The helical surface of this HPt domain-containing protein from Desulfovibrionaceae mixes hydrophobic side chains with hydroxyl, histidine and charged groups, so a binder must cover nonpolar patches without leaving buried polar groups unpaired. A 79-residue minibinder was mutated in rounds, each starting from the best design so far, the incumbent. Binding was never measured; all structures and outcomes are computed predictions.

Target sequence: MDTQAAMERLGIDPAGYAPILAVSAREIDKRLELCRAALADGNLADLALHAHTLKSTTSTIGAMKSAQYARSLEHAADAGKIDEAASHLRDLEKELRAVVCSIQAAQREITTTQPAGPTPRS

Starting binder: SEEKVREIKDILENPEKREEMKRKLRENRELLDEVDRVLFSSIAEVYQKAKENPEYKEALEDLIDMVQDILPGLAELLA

Folding the sequences together gives this model.
Amino acid sequence: MDTQAAMERLGIDPAGYAPILAVSAREIDKRLELCRAALADGNLADLALHAHTLKSTTSTIGAMKSAQYARSLEHAADAGKIDEAASHLRDLEKELRAVVCSIQAAQREITTTQPAGPTPRS
Amino acid sequence: SEEKVREIKDILENPEKREEMKRKLRENRELLDEVDRVLFSSIAEVYQKAKENPEYKEALEDLIDMVQDILPGLAELLA
């Protein structure tokens, strides 16, 4: 992920980026489920909508390789190319699982580094 | 922009408005780009306020909770 560029666009530091990443990780998981279901149903219109959302979210957090796969999935769905869409969804899922793993690792690092920051007791 | 996040949540909670939003998003999916931008930039904005004023910590947590409700609500709307 290009985290530096994403933080610059958002105007935040790593501590502010962390909750944005956490929100994004939950959306990614849910949207991948919807992509899989839409593909299984042959609902390519819904698949394109879900792929578009994934393209937007991944671009926002700097996961540009994932955004490229999401764009390819969206285009294949729009073109009615089910086999190509299935291939792109598999590639996208692999990349997004790596992205989510990175987010979870970063969340653990921030919690370890700033254990007192989120408490109201200061 | 916290106001815009509340507007989106209110739309999703209103049956008539959420059906209109569903129709708009299906007709022009690029509106999803704007929705995402509003949600994430609002978190960033309130974070900066909370960094300067610890009193905004609760507002930040509430905003994150709203966004975490909105995102699955949008997914269900478009499913």

Round 1 introduced D33K/Q48N into binder helix 3. D33 had lain against target H52 and hydrogen-bonded to it, while Q48 had bonded to the backbone of target G11. Next to the incumbent, the variant was predicted to bind far worse. It could not be placed reliably. Charge reversal or the shorter amide could have been responsible.

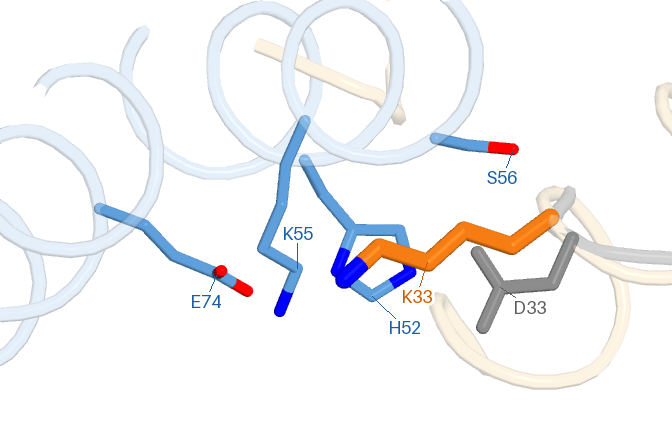
D33K overlaid on the earlier pose, with the old side chain gray, the new one orange and target H52, K55, S56 and E74 blue. These views use one predicted model apiece and draw its polar contacts as dashes; a bond that most other predictions lack is treated as absent in the text.

Round 2 tested D33Y alone, again replacing the partner of target H52. The binder showed a large loss of predicted affinity. No dependable pose emerged, suggesting that this histidine favors a small carboxylate over a bulky ring.

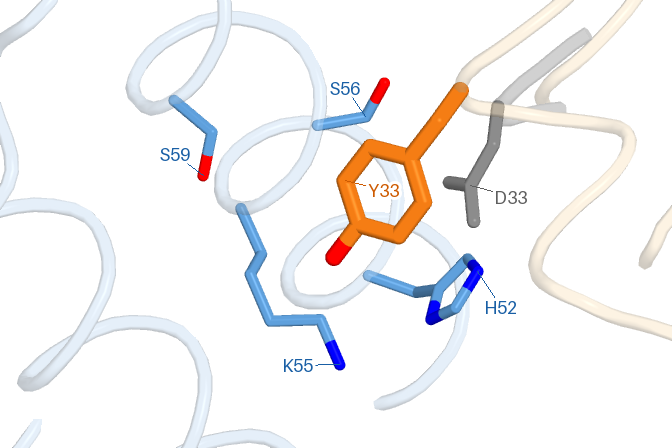
D33Y with target H52, K55, S56 and S59.

Round 3 made Q68D/A79Y. Binder Q68, in helix 4, had rested on target V23, and the terminal A79 had grazed target L34. The computed verdict was reduced binding. D68 formed a salt bridge with target R26 and Y79 met target L34 and A37, but these gains may not have repaid the lost V23 contact.

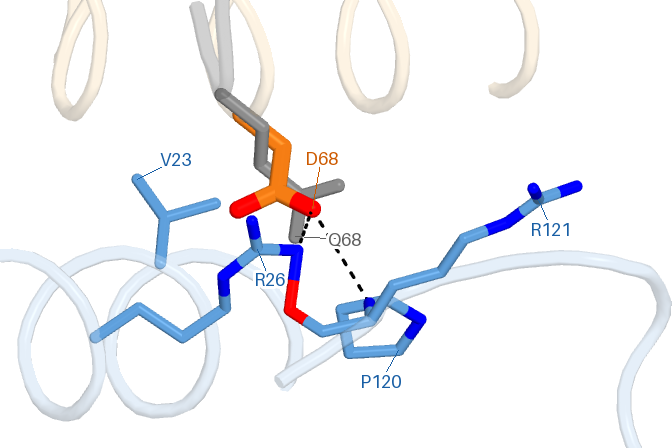
Q68D with target V23, R26, P120 and R121.

Round 4 made L25W/L32Q. Both leucines, in binder helices 2 and 3, had brushed target L49, and L32 also bordered target H52, T53 and S56. The modelled outcome for target engagement was a large loss. The pose was unresolved; added bulk or a polar amide may have disturbed the leucine cluster.

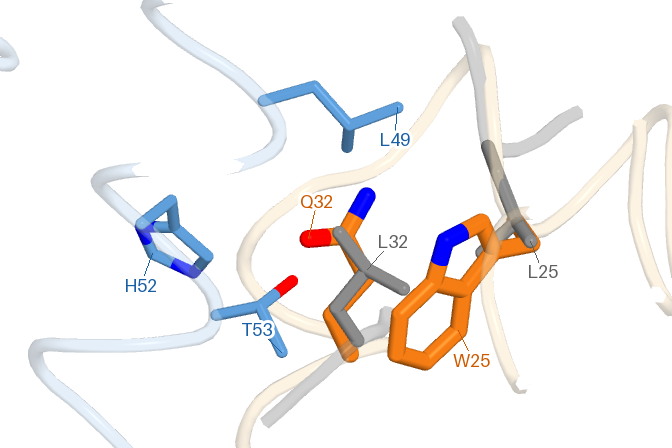
L25W/L32Q with target L49, H52 and T53.

Round 5 made L32M/L74Y, changing the same leucine near target L49 and another that skimmed target R31. In the prediction, the variant seemed to bind far less strongly than the incumbent. Without a reliable pose, contacts could not explain the loss.

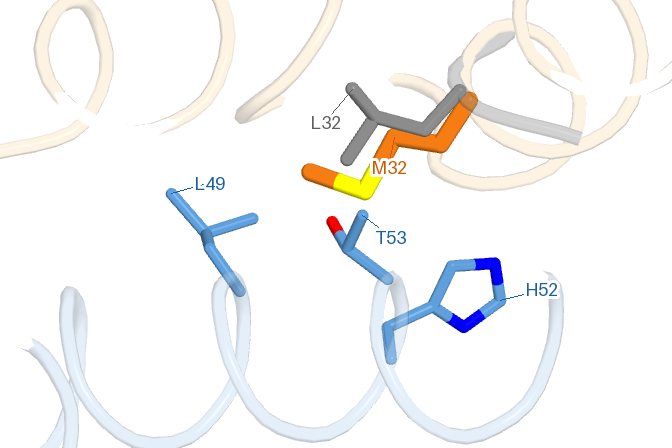
L32M with target L49, H52 and T53.

Round 6 made R26M/D33W. Binder R26 had formed a salt bridge with target D46, and D33 had bonded to target H52. Against the incumbent, the variant was modelled to bind far worse. Its placement was uncertain. This fitted a preference for aspartate at binder position 33, although removing the salt bridge may also have mattered.

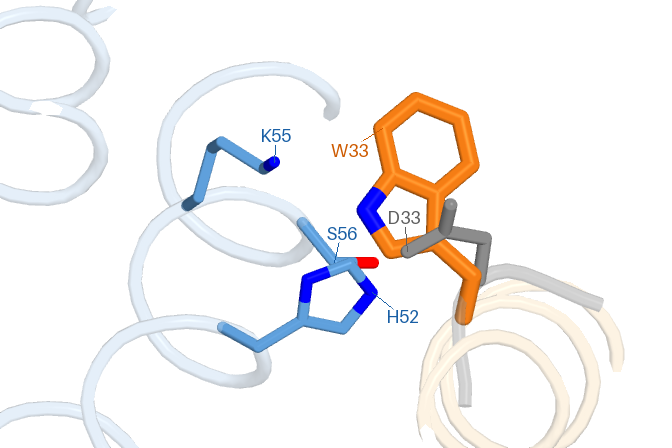
D33W with target H52, K55 and S56.

Round 7 made K57L/A79L. Binder K57, in helix 4, had no persistent target contact, and A79 only grazed target L34. The variant showed a large drop in computed affinity. It had no trustworthy pose, and the sparse original contacts offered no explanation.

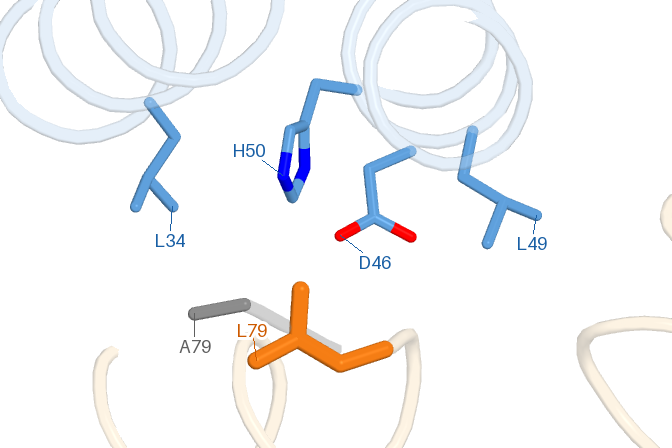
A79L overlaid on the earlier pose, with target L34, D46, L49 and H50.

Round 8 made A44V/L60Y. Binder A44, in helix 3, had scarcely reached target L10 and I12, and L60, in helix 4, had no steady partner. The predicted verdict was improved binding, and the variant became the incumbent. V44 packed against both target residues, while Y60 lightly touched target G16 and P19. Valine plausibly filled a hydrophobic gap, though its effect was not isolated.

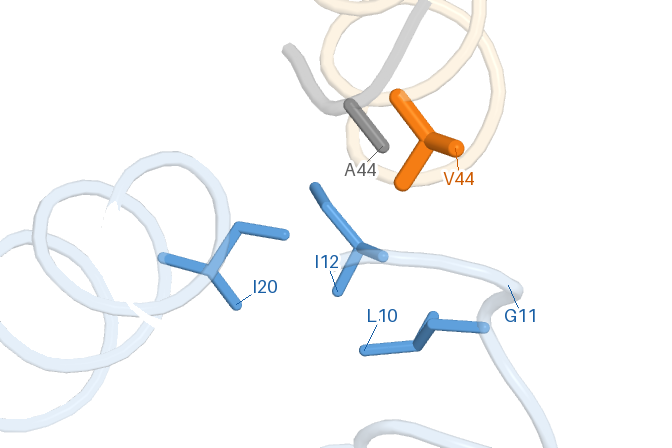
A44V with target L10, G11, I12 and I20.

Round 9 tested K57Q, replacing a lysine that still lacked a target partner. The computed outcome was essentially no change in engagement, and the incumbent stayed. Q57 met target P118 and hydrogen-bonded to the T119 backbone, a gain perhaps offset by binder Y47 losing contact with target I12.

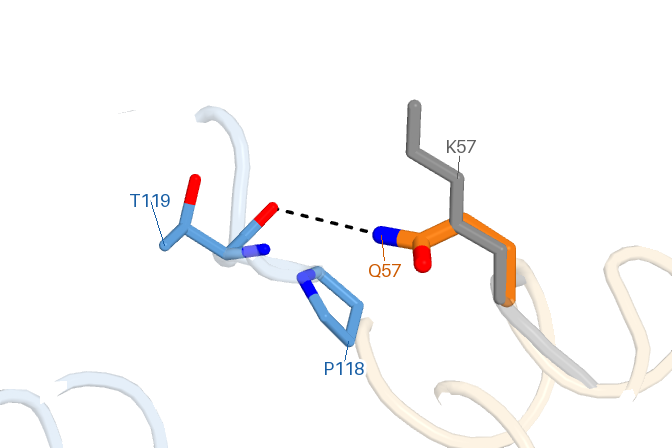
K57Q with target P118 and T119.

Round 10 made R29V/L78D. Binder R29 had lain across target A48 and H52 and formed salt bridges with target E74 and D78, while binder L78 had covered target L49. The variant appeared, as modelled, to bind much less strongly than the incumbent. No reliable pose resulted, probably because valine cannot pair with acids, aspartate suits a leucine surface poorly, or both.

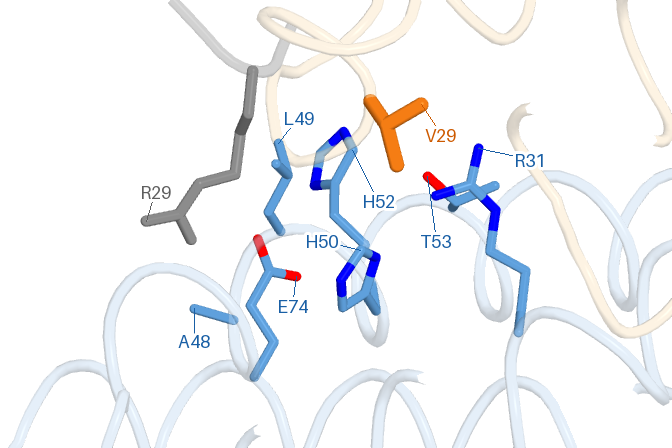
R29V overlaid on the earlier pose, with target residues including A48, L49, H52 and E74.

Round 11 made D36Q/I64F. Binder D36 had hydrogen-bonded to target S56 but sat near the like charge of target E27, and I64 had only brushed target P19. Next to the incumbent, the variant was predicted to bind better, and it was carried forward. Q36 bonded to target S56 and T57, and F64 spread over target P19, V23 and P120. Relief of repulsion and broader nonpolar packing were both plausible causes.

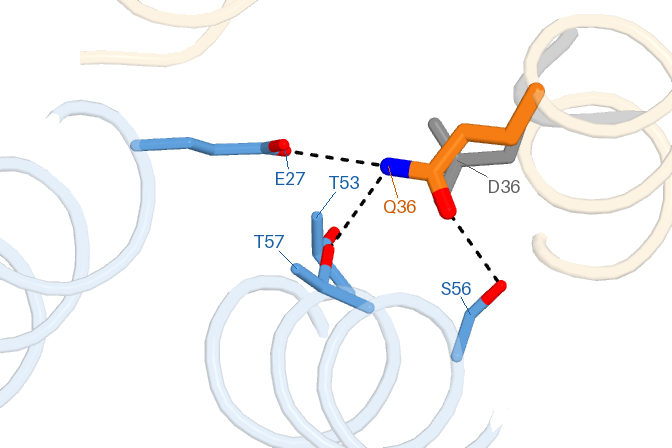
D36Q with target E27, T53, S56 and T57.

Round 12 made E61W/Q68T in binder helix 4. E61 had formed a salt bridge with target R121, and Q68 had rested on target V23. The variant showed a loss of predicted affinity. W61 lay along target T119, P120 and R121 and bonded to the T119 backbone, but the salt bridge was gone and T68 hardly reached target V23 or R26. As in round 3, shortening residue 68 may have contributed.

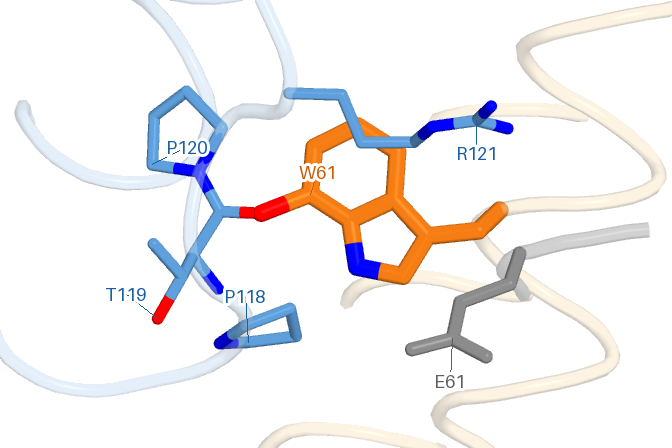
E61W with target P118, T119, P120 and R121.

Round 13 made F40Y/K51R in binder helix 3. F40 had contacted target I20 and T60, while K51 had paired with target D13 and touched target P118. The computed verdict was about unchanged binding, and neither mutation was kept. Y40 preserved the packing and added a hydrogen bond to target S24; R51 kept only the salt bridge. Binder Q36 lost its bond to target S56, so gains and losses may have cancelled.

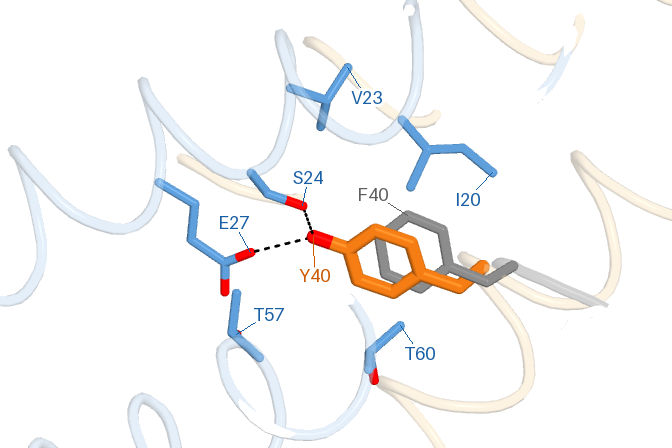
F40Y with target residues including I20, S24 and T60.

Round 14 returned to K57Q, with the lysine still making no lasting target contact. The modelled outcome for engagement was an improvement, and the mutation was adopted. Q57 again bonded to the backbone of target T119. Since this had brought no gain in round 9, the benefit apparently depended on context, perhaps on binder F64 now helping to position the target's C-terminal tail.

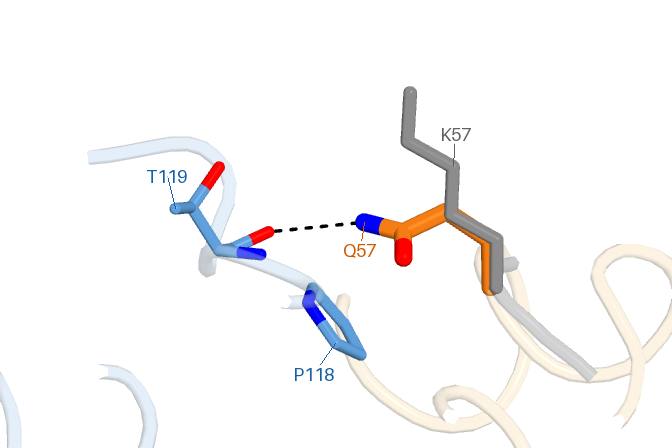
K57Q with target P118 and T119.

Round 15 made F64V/L74I. Binder F64 had covered target P19, V23 and P120, and L74 had skimmed target R31. In the prediction, the variant seemed to bind about as strongly as the incumbent, which was retained. V64 reached only target P19, and I74 stayed marginal. New contacts of binder F40 with target V23 and binder Q68 with target R26 may have compensated.

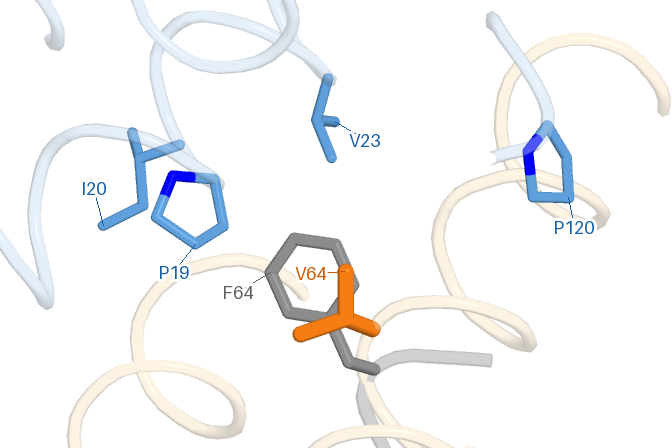
F64V with target P19, I20, V23 and P120.

Round 16 made Q48N/F64V, removing the same ring and shortening the amide bonded to target G11. Beside the incumbent, the variant was computed to bind far worse. N48 kept the backbone bond, but V64 scarcely met target P19. Binder Y60 and E61 lost contact with target P120, and binder D62 lost its salt bridge to target R121. A looser hold on the tail was a possible cause, but round 15 argued against blaming F64V alone.

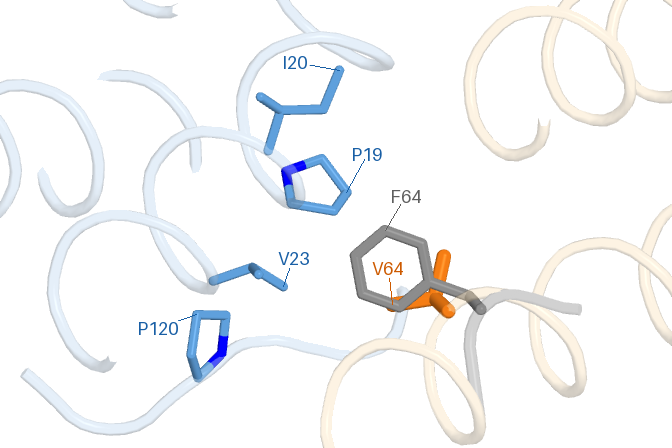
F64V with target P19, I20, V23 and P120.

Round 17 made M21F/L74I. Binder M21, in helix 2, had no regular target contact, and L74 lay at the edge of target R31. Compared with the incumbent, the variant showed a gain in predicted affinity and replaced it. F21 remained off the interface and I74 still only skimmed R31, so the contacts did not explain the gain.

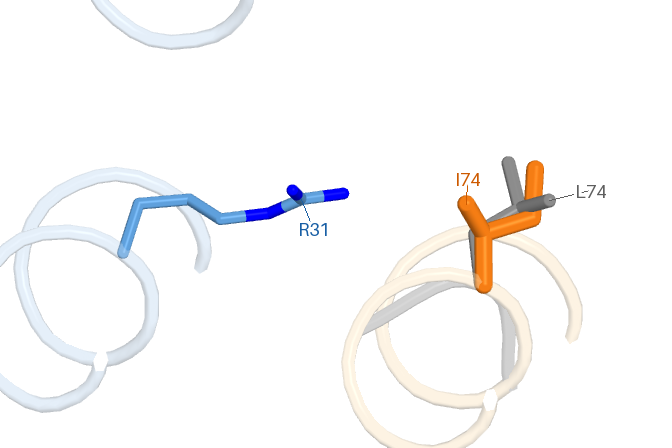
L74I with target R31.

Round 18 made Y60F/I74V. Binder Y60 had by then settled against target P118, T119 and P120, while I74 grazed target R31. The predicted verdict was about unchanged binding, and the incumbent stood. F60 kept those contacts and added target P19, and V74 remained peripheral, suggesting that the tyrosine hydroxyl was dispensable.

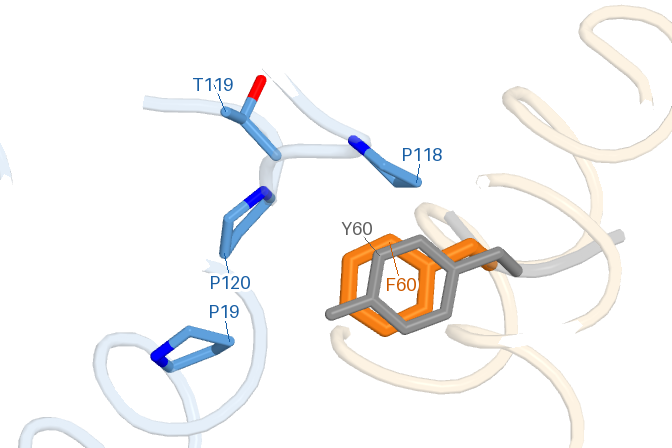
Y60F with target P19, P118, T119 and P120.

The best design was that of round 17, carrying M21F/D36Q/A44V/K57Q/L60Y/I64F/L74I. It was predicted to bind far better than the starting binder, with a confidently modelled interface.

Final binder: SEEKVREIKDILENPEKREEFKRKLRENRELLDEVQRVLFSSIVEVYQKAKENPEYQEAYEDLFDMVQDILPGIAELLA

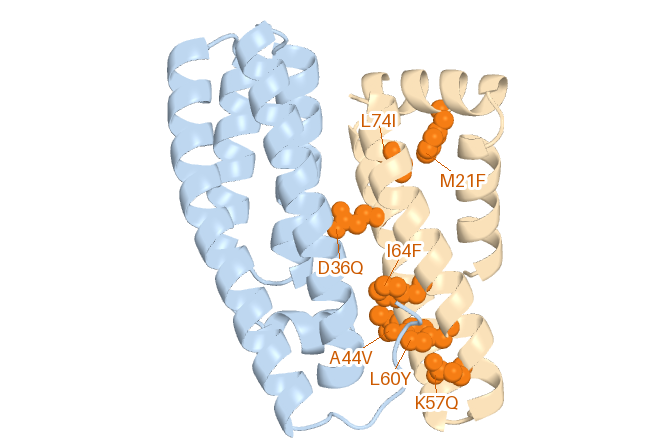
The final complex, with the target pale blue, the binder pale orange and side chains that differ from the start as orange spheres.

Overall, the predictions favored a polar anchor around target H52: a small acid at binder position 33, an arginine at 29 reaching target E74 and D78, and an arginine at 26 facing target D46. Nearby, binder leucines 32 and 78 covered target L49. Of these positions, only 33 was tested alone. Further along helix 3, the favored design placed a neutral amide at 36 beside target S56, nonpolar side chains at 40, 43 and 44 against target I20 and L10, and Y47, Q48 and K51 along the target loop from G11 to D13. Helix 4 engaged the target's proline-rich tail through glutamine at 57, aromatic rings at 60 and 64, and acids at 61, 62 and 65 paired with target R121.

The predictions disfavored bulky or positive residues at binder position 33. They also disfavored variants that removed the salt bridges at 26, 29 or 61, replaced leucine 32 or 78, or shortened glutamine 48 or 68, although that evidence came from paired mutations.